Recognition of a Nocardioides sigma factor by a helical minibinder

The target was an RNA polymerase sigma-70 factor of the sigma-E family from Nocardioides, or possibly one domain of it. Sigma factors direct bacterial RNA polymerase to promoters. The site was a mostly helical surface, with nonpolar side chains bordered by charged ones. All structures and binding outcomes described here were computed rather than measured.

Target sequence: MDENGHDDFTAYASGRWASLVRAAVLLGCSHADAEDAAQAALVKTWAHWGRVRQPAEPDAYVYRIMVNDLSTSRRRRWWGEKPTAVLPDRTQRDRTGDVDLRRAVVAALGQLPVEQQQVLVLRFVADLSERATAEVLGVALGTVKSRTSRGIAALDPADFAAYVEDDL

Starting binder sequence: MKEETKKEWRKIVRKLIKKFRRKSSGGSGETPEIIKRIEKRADSAKDYTDYVAIVLYVFSLLS

Folding the sequences together gives this model.
């Protein structure tokens, strides 16, 4: 009978769905797996909605669940092994438009150590503060700062510039 | 952090804004909300990290 709590959660979940799915994709999920991960995180959040809704940061709670679930799945896939499919330097069709732009981000982030990938996605795709990101990952604030700095430094602007080339 | 690299990221941001603005300027008025958010972030940008963050955000929205 808590209809107000149900409506509040429905509004929250609707407002966060796209952001959660996008973050999961950039953390290495297929789109279908990203939707499953986002849904699972929201279901777990619903179970605790009364507590999480109070002056806590529900975004940190939801992303914590999702990131932890994704990390567990990655460990079962031998995350320490060398990549089995590395794209050569030549790109077959870098003129295919906006699909290639998304693939460029996924590829660039996927080459980073997973800890750097996580902080970049949480900070700049999920738009979480450094403090909320530290809470999600269970690390010190300084660790978030150093992983962010290293992750950003590892990104090569040339990998992105090719996808925004103008025909001026 | 190298100034040259900062300039390259800034160039990418400018090209992204121009690309999306060009796509939306054919209509009579409604700037898509995504462009408003990109421009707000670009106006606040002060350093290299800000430009990289904008690129990651914008590229992630292209789905």
């Amino acid at each position: 009978m808590d209809e107000n709590g149900h409506d509040d959660f429905t509004a929250y979940a609707s407002g966060r769905w796209a952001s959660l799915v996008r973050a999961a994709v950039l953390l290495g999920c297929s789109h279908a797996d990203a939707e499953d991960a986002a849904q699972a995180a929201l279901v777990k959040t619903w179970a605790h909605w009364g507590r999480v809704r109070q002056p806590a940061e529900p975004d940190a709670y939801v992303y914590r669940i999702m990131v932890n679930d994704l990390s567990t799945s990655r460990r079962r896939r031998w995350w320490g092994e060398k990549p089995t499919a590395v794209l050569p330097d030549r790109t077959q069709r870098d003129r295919t438009g906006d699909v290639d732009l998304r693939r460029a981000v996924v590829a660039a982030l996927g080459q980073l150590p997973v800890e750097q990938q996580q902080v970049l996605v949480l900070r700049f795709v999920a738009d979480l503060s450094e403090r909320a990101t530290a809470e999600v990952l269970g690390v010190a604030l300084g660790t978030v700062k150093s992983r962010t700095s290293r992750g950003i430094a590892a990104l090569d602007p040339a990998d992105f510039a090719a996808y925004v080339e103008d025909d001026l | 952090m190298k100034e040259e690299t900062k300039k390259e990221w800034r160039k990418i941001v400018r090209k992204l804004i121009k690309k999306f603005r060009r796509k939306s300027s054919g209509g009579s008025g409604e700037t898509p909300e995504i462009i408003k958010r990109i421009e707000k972030r670009a106006d606040s940008a002060k350093d290299y990290t800000d430009y990289v963050a904008i690129v990651l955000y914008v590229f992630s929205l292209l789905s």

The binder had 63 residues in three helices, so any residue numbered above 63 belongs to the target, and lower-numbered target residues are identified as such. At the start, helix 1 lay along the target stretch from L155 to V164. Helix 3 met L101, V105, L120, F124, V125, I152 and F160, and R41 in helix 2 formed a salt bridge with D127. Each mutant was made from the baseline, the best design up to that point, and compared with it.

With K19->R + S63->M, predicted binding to the target improved. In helix 1, K19 had only grazed L101 and Y163, whereas arginine formed a salt bridge with D98 and rested against L101. At the binder's C terminus, serine had touched only R102, while the longer, nonpolar methionine also reached the target's R22, V25 and L26. Either substitution could have supplied the gain, and both entered the baseline.

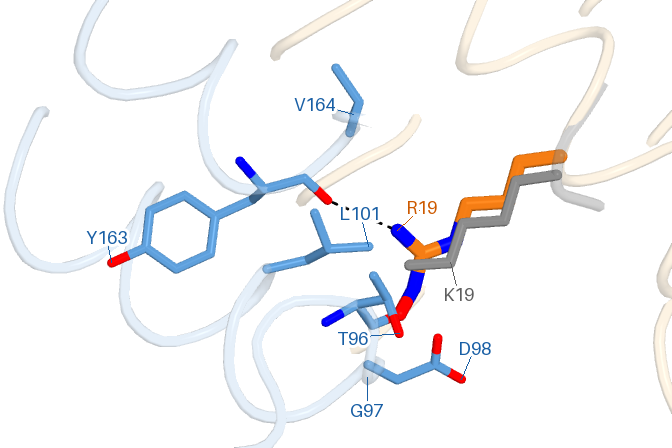
K19->R near target D98, L101 and Y163, with the old side chain in gray, the new one in orange and target residues in blue. These views use one predicted model apiece and draw its polar contacts as dashes; only those that persist from model to model count as bonds in the text.

The combination L16->Y + F59->Y + S60->Y + L62->Q made the binder a much poorer partner in the prediction. L16 had touched V164, F59 a nonpolar patch including L101, V105 and F160, S60 had met V125, and L62 had met D98 and L101. The mutant could not be placed reliably on the target. The tyrosines may have crowded the interface, but no single substitution could be blamed, and all were discarded.

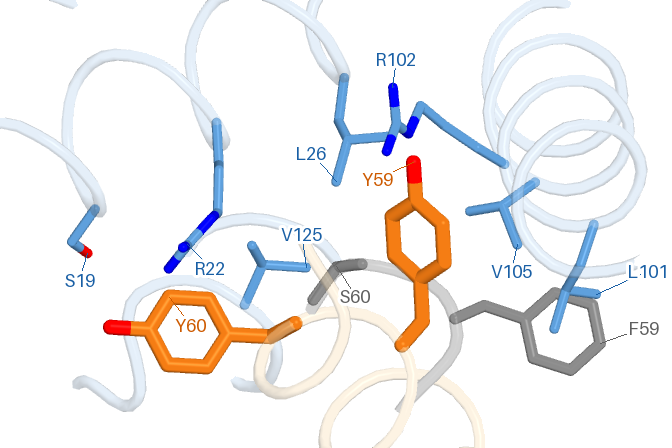
F59->Y + S60->Y near target R22, L101, R102, V105 and V125.

According to the model, T5->I + K23->Q likely had little effect on binding. Both positions lay in helix 1. Isoleucine only brushed P157, against which threonine had rested, and neutral glutamine gave up the salt bridge from K23 to D98. That charge pair appeared dispensable, perhaps because R19 also served D98. The baseline was kept.

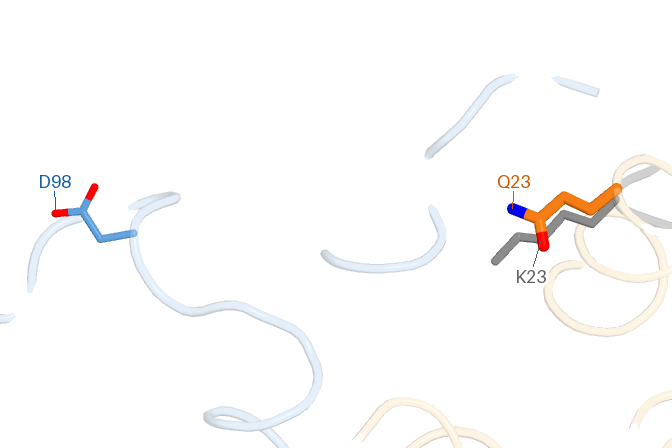
K23->Q beside target D98.

For the W9->S + L56->M mutant, predicted binding strength fell far below the baseline. W9 in helix 1 had covered L155, D156, P157 and F160, while L56 in helix 3 had met L120, F124, L155 and F160. No dependable complex emerged. Serine could hardly replace the broad face of an indole ring, which made it the likelier cause, although methionine was not tested alone. Neither was retained.

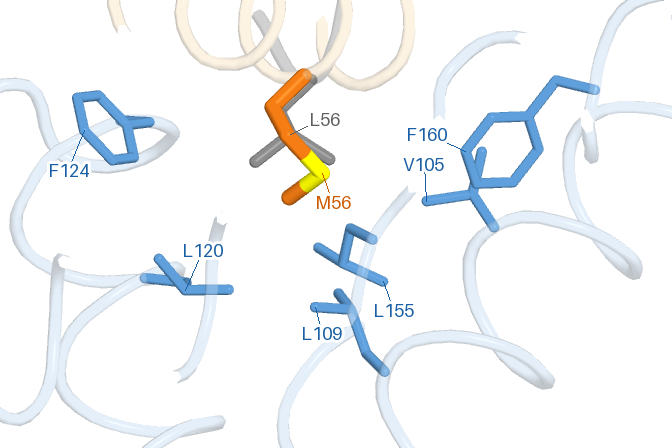
L56->M among target L120, F124, L155 and F160.

In the R19->G + L62->M mutant, predicted recognition of the target was intact. Glycine lost the salt bridge to D98 and the contact with L101, while methionine touched both residues, as leucine had. Unless methionine compensated, the arginine contributed little, which suggested that M63 had supplied more of the earlier gain. The baseline did not change.

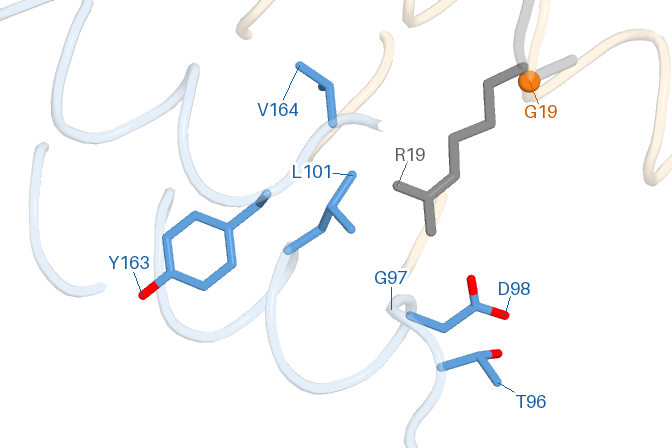
R19->G near target D98, L101 and Y163.

When it came to W9->V + Y48->Q, computed binding became much worse. Valine removed the large ring from the surface around P157 and F160. Glutamine replaced a helix 3 tyrosine that had leaned on I152 and hydrogen-bonded to its backbone. The model found no convincing arrangement, and the pair was dropped. A small residue at position 9 had again accompanied a severe loss, though again with a second substitution present.

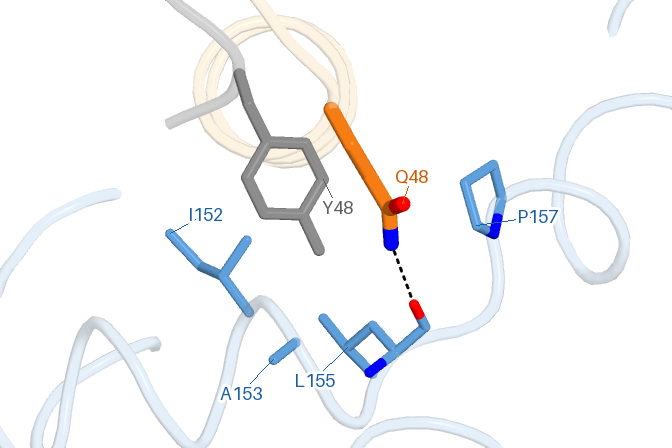
Y48->Q near target I152, L155 and P157.

The single substitution F59->S was predicted to make the binder hold the target better. This helix 3 phenylalanine had contacted L101, A104, V105, F160 and V164. Serine kept only L101, and the binder's L56 lost touch with F160 as well. The contacts did not explain the gain, although a bulky ring here may have kept the helices from seating comfortably. S59 joined the baseline.

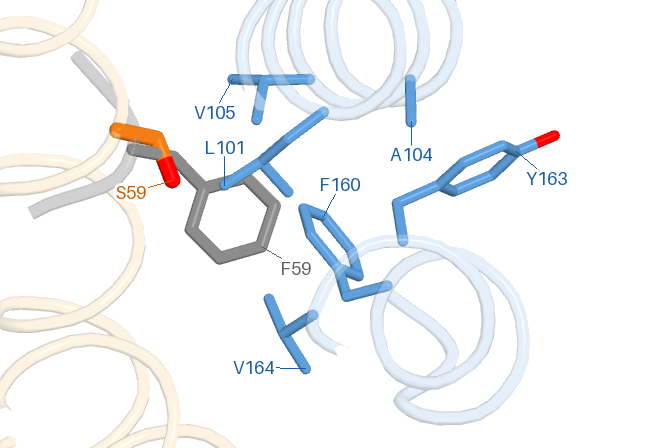
F59->S near target L101, V105, F160 and V164.

In the model, E8->V + A53->F likely left binding about where it was. Valine in helix 1 still touched P157, and phenylalanine in helix 3 still touched F124. The binder's V52 gained F124 and L155, but the R41 salt bridge to D127 disappeared, along with contacts from W9 to D156 and S60 to V125. The added bulk seemed only to trade some contacts for others, and the baseline stood.

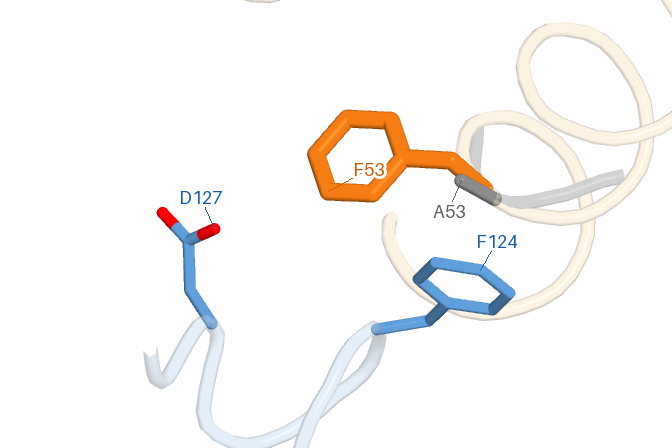
A53->F beside target F124 and D127.

Binding of the I12->N + V52->R mutant was computed to be far weaker than that of the baseline. I12 in helix 1 had fitted against P157, F160, A161 and V164, and V52 in helix 3 against I152. No trustworthy pose was obtained. Each substitution put a polar or charged group against nonpolar surface, where shedding water would probably go unrewarded. Both were rejected.

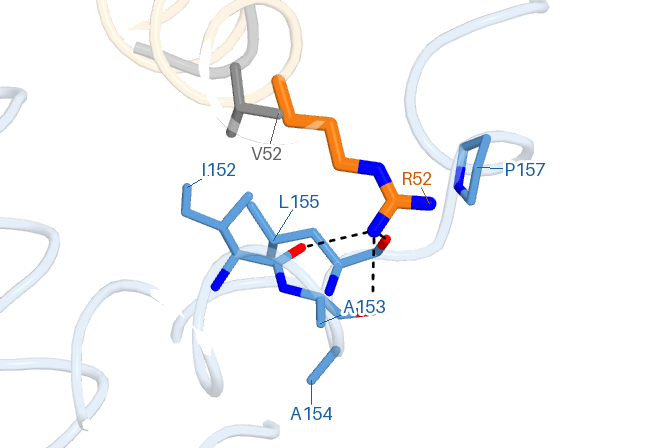
V52->R near target I152, L155 and P157.

In the Y48->L + A53->G mutant, modelled recognition was better. Leucine preserved the contact with I152, showing that an aromatic ring was not required there, and glycine only skimmed F124, where alanine had made firmer contact. Trimming these helix 3 side chains may have eased the fit, but no new contact accounted for the improvement. The two were carried forward together.

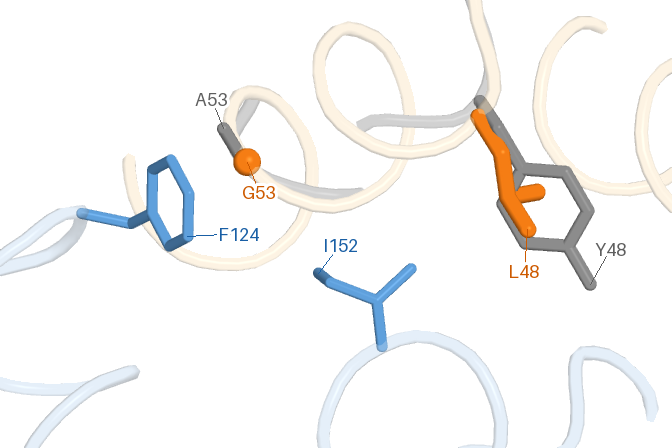
Y48->L + A53->G beside target I152 and F124.

With I12->F, predicted binding worsened. Of the cluster formed by P157, F160, A161 and V164, phenylalanine retained only A161. Elsewhere on the binder, R19 lost a hydrogen bond to the Y163 backbone, V55 lost F160 and L56 lost L155. The rigid ring probably fitted this spot poorly and disturbed the neighboring contacts. Isoleucine stayed.

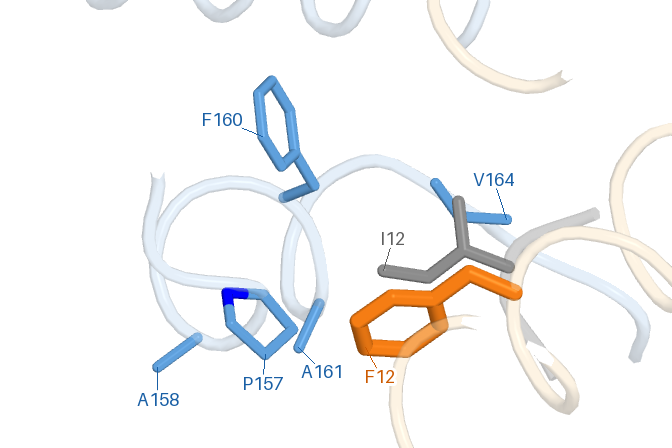
I12->F near target P157, F160, A161 and V164.

Pairing E8->K + I12->F made the binder a weaker partner by prediction. Lysine barely reached P157, while the ring this time met F160, A161 and V164 but still missed P157. T49 gained I152 and S60 gained the target's R22, yet K15 and L16 left V164, and V55 again left F160. Phenylalanine was the likely liability, given its effect alone, and the pair was set aside.

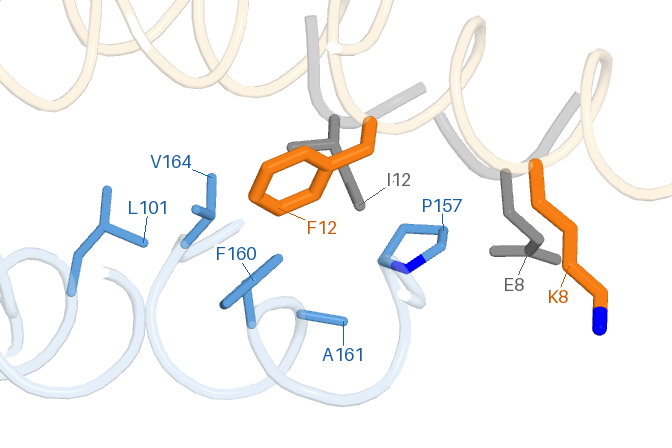
I12->F + E8->K near target P157, F160, A161 and V164.

By the model's account, K15->R + K18->Q probably made no difference to binding. In helix 1, arginine maintained the contact with V164 but not the salt bridge that lysine had made with D166. Glutamine gave up a marginal contact with D167. These charges near the target's acidic end seemed to add little, and the baseline remained.

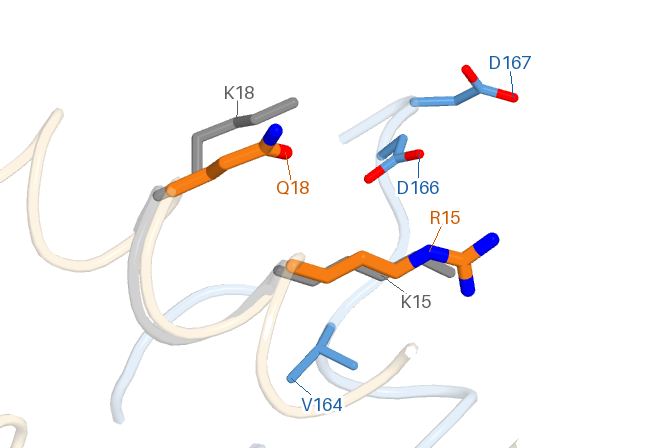
K15->R + K18->Q near target V164, D166 and D167.

For the V52->P + L61->F mutant, expected binding strength was far below the baseline. V52 had rested on I152, and L61 had only brushed the target's R22. The binder no longer settled into a credible position. Proline lacks the amide hydrogen needed within a helix and may have distorted helix 3, although its effect was not isolated. Neither substitution was kept.

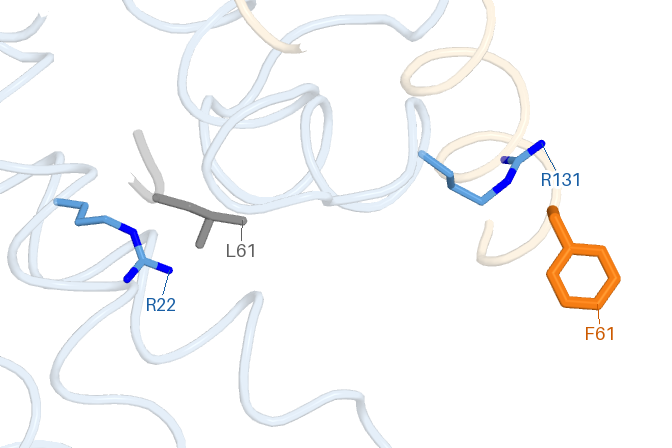
L61->F near target R22 and R131, with the mutant laid onto the earlier design's pose.

In the K15->Y + R22->K mutant, computed recognition was essentially unchanged. Tyrosine exchanged the D166 salt bridge for contact with Y163 and a hydrogen bond to its backbone, while still touching V164. At binder position 22, lysine lost arginine's faint contact with D167. Y57 gained F124, but R19 lost its own bond to Y163 and L16 lost V164. Gains and losses apparently balanced, and the baseline was retained.

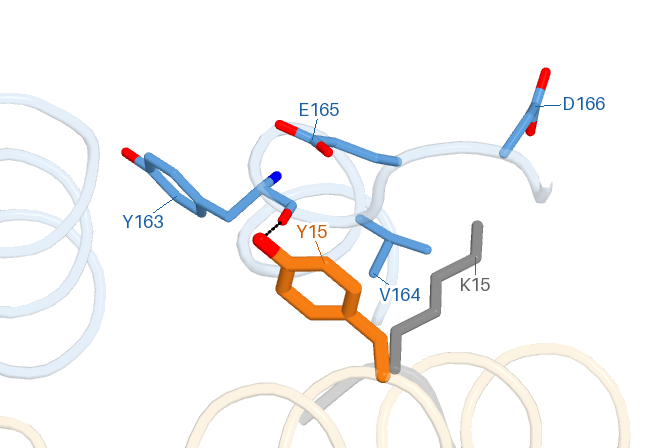
K15->Y near target Y163, V164 and D166.

As for K15->E + R22->S + L48->Y + G53->N, predicted binding declined. Glutamate kept V164 but replaced the D166 salt bridge with a like charge, and serine made no lasting contact. In helix 3, tyrosine only grazed I152 and asparagine lay against F124, while T49 gained I152 and L56 lost L155. Charge repulsion and the reversal of the earlier trimming were both plausible causes. The set was discarded.

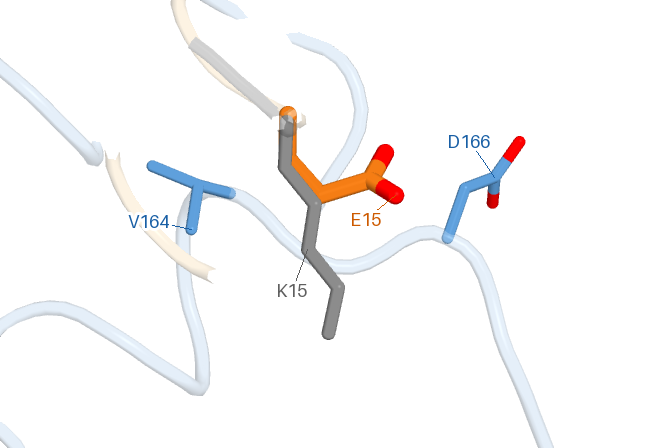
K15->E near target V164 and D166.

The set I12->L + K15->G + L61->F + L62->F left the binder's predicted affinity about the same. Leucine kept all of isoleucine's partners, consistent with a preference for aliphatic shape at position 12, while glycine lost the D166 salt bridge. F61 lay against the target's R22, which also gained a hydrogen bond from S60, and F62 touched D98 and L101. Tolerance of F61 here pointed to proline as the cause of the loss with V52->P + L61->F. The baseline stood.

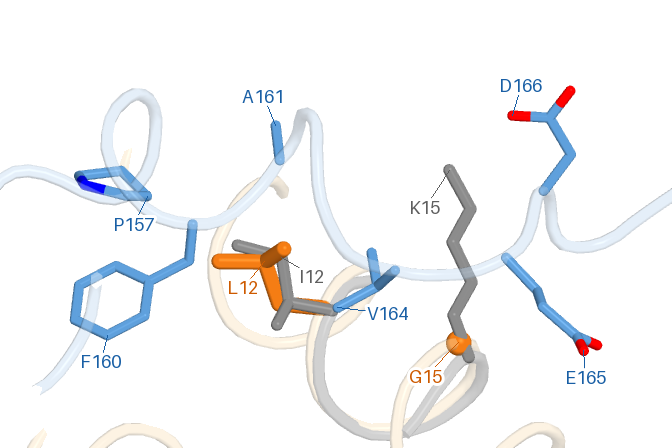
I12->L + K15->G near target P157, F160, V164 and D166.

The model indicated that E8->K + W9->Y + A42->Y + V55->F likely enhanced binding. In helix 3, V55 had touched only F160, whereas phenylalanine also reached L101 and V105, surface once covered by F59. Y9 kept P157 and F160 but released L155 and D156, K8 still met P157, and Y42 in helix 2 made no stable target contact. I12 lost F160, and L56 lost L120 and L155. F55 offered the clearest explanation, though it was not tested alone. All four entered the baseline.

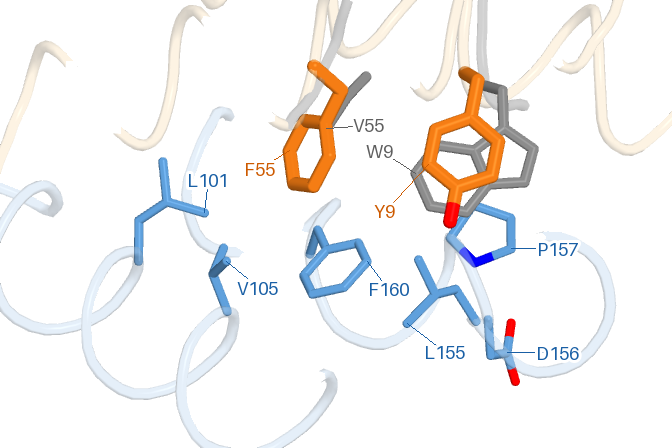
W9->Y + V55->F near target L101, V105, P157 and F160.

Predicted binding strength for the Y9->W + V13->A mutant was level with the baseline. Tryptophan regained L155 alongside P157 and F160, and neither residue at position 13 engaged the target. R19 added contacts with G97 and D98, while T5 lost P157 and S60 lost the target's R22. Either aromatic ring seemed adequate at position 9, and the baseline was kept.

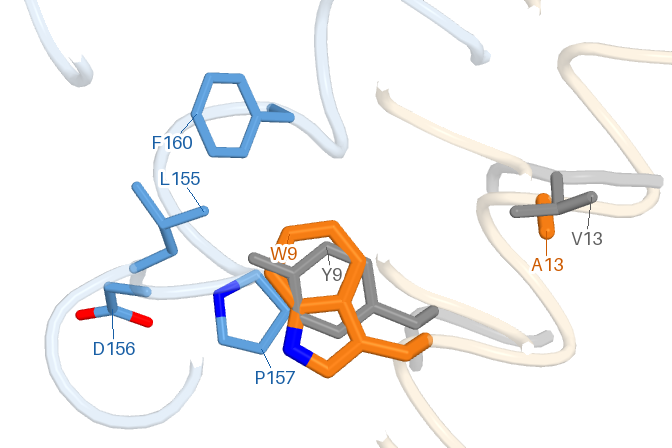
Y9->W + V13->A near target L155, P157 and F160.

The best design overall therefore carried E8->K + W9->Y + K19->R + A42->Y + Y48->L + A53->G + V55->F + F59->S + S63->M. It was predicted to bind far better than the starting design, with a confidently modelled interface.

Final binder sequence: MKEETKKKYRKIVRKLIKRFRRKSSGGSGETPEIIKRIEKRYDSAKDLTDYVGIFLYVSSLLM

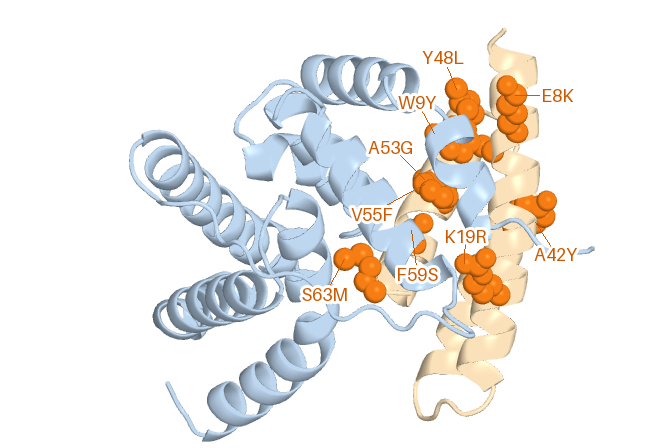
The final complex, with the target in pale blue, the binder in pale orange and side chains that differ from the start as orange spheres.

Taken together, the predictions favored well-fitted nonpolar contact with this target. On helix 1, they favored tryptophan or tyrosine at position 9, over P157 and F160, and isoleucine or leucine at position 12, against P157, A161 and V164. On helix 3, the preferred arrangement had L48 and V52 on I152, G53 and L56 facing F124, and F55 reaching L101, V105 and F160, with a small serine at position 59. A terminal methionine extended the interface to the target's V25 and L26. Most of these preferences were inferred from combined substitutions, and only those at positions 12 and 59 were tested singly.

Salt bridges from binder positions 15, 19, 23 and 41 could each be lost with little predicted cost. The predictions argued directly against phenylalanine at position 12, and at position 59 relative to serine. With less certainty, they disfavored small residues at position 9, polar or charged residues at positions 12 and 52, proline within helix 3, an acidic residue facing D166, and several bulky side chains introduced together around positions 16, 59 and 60.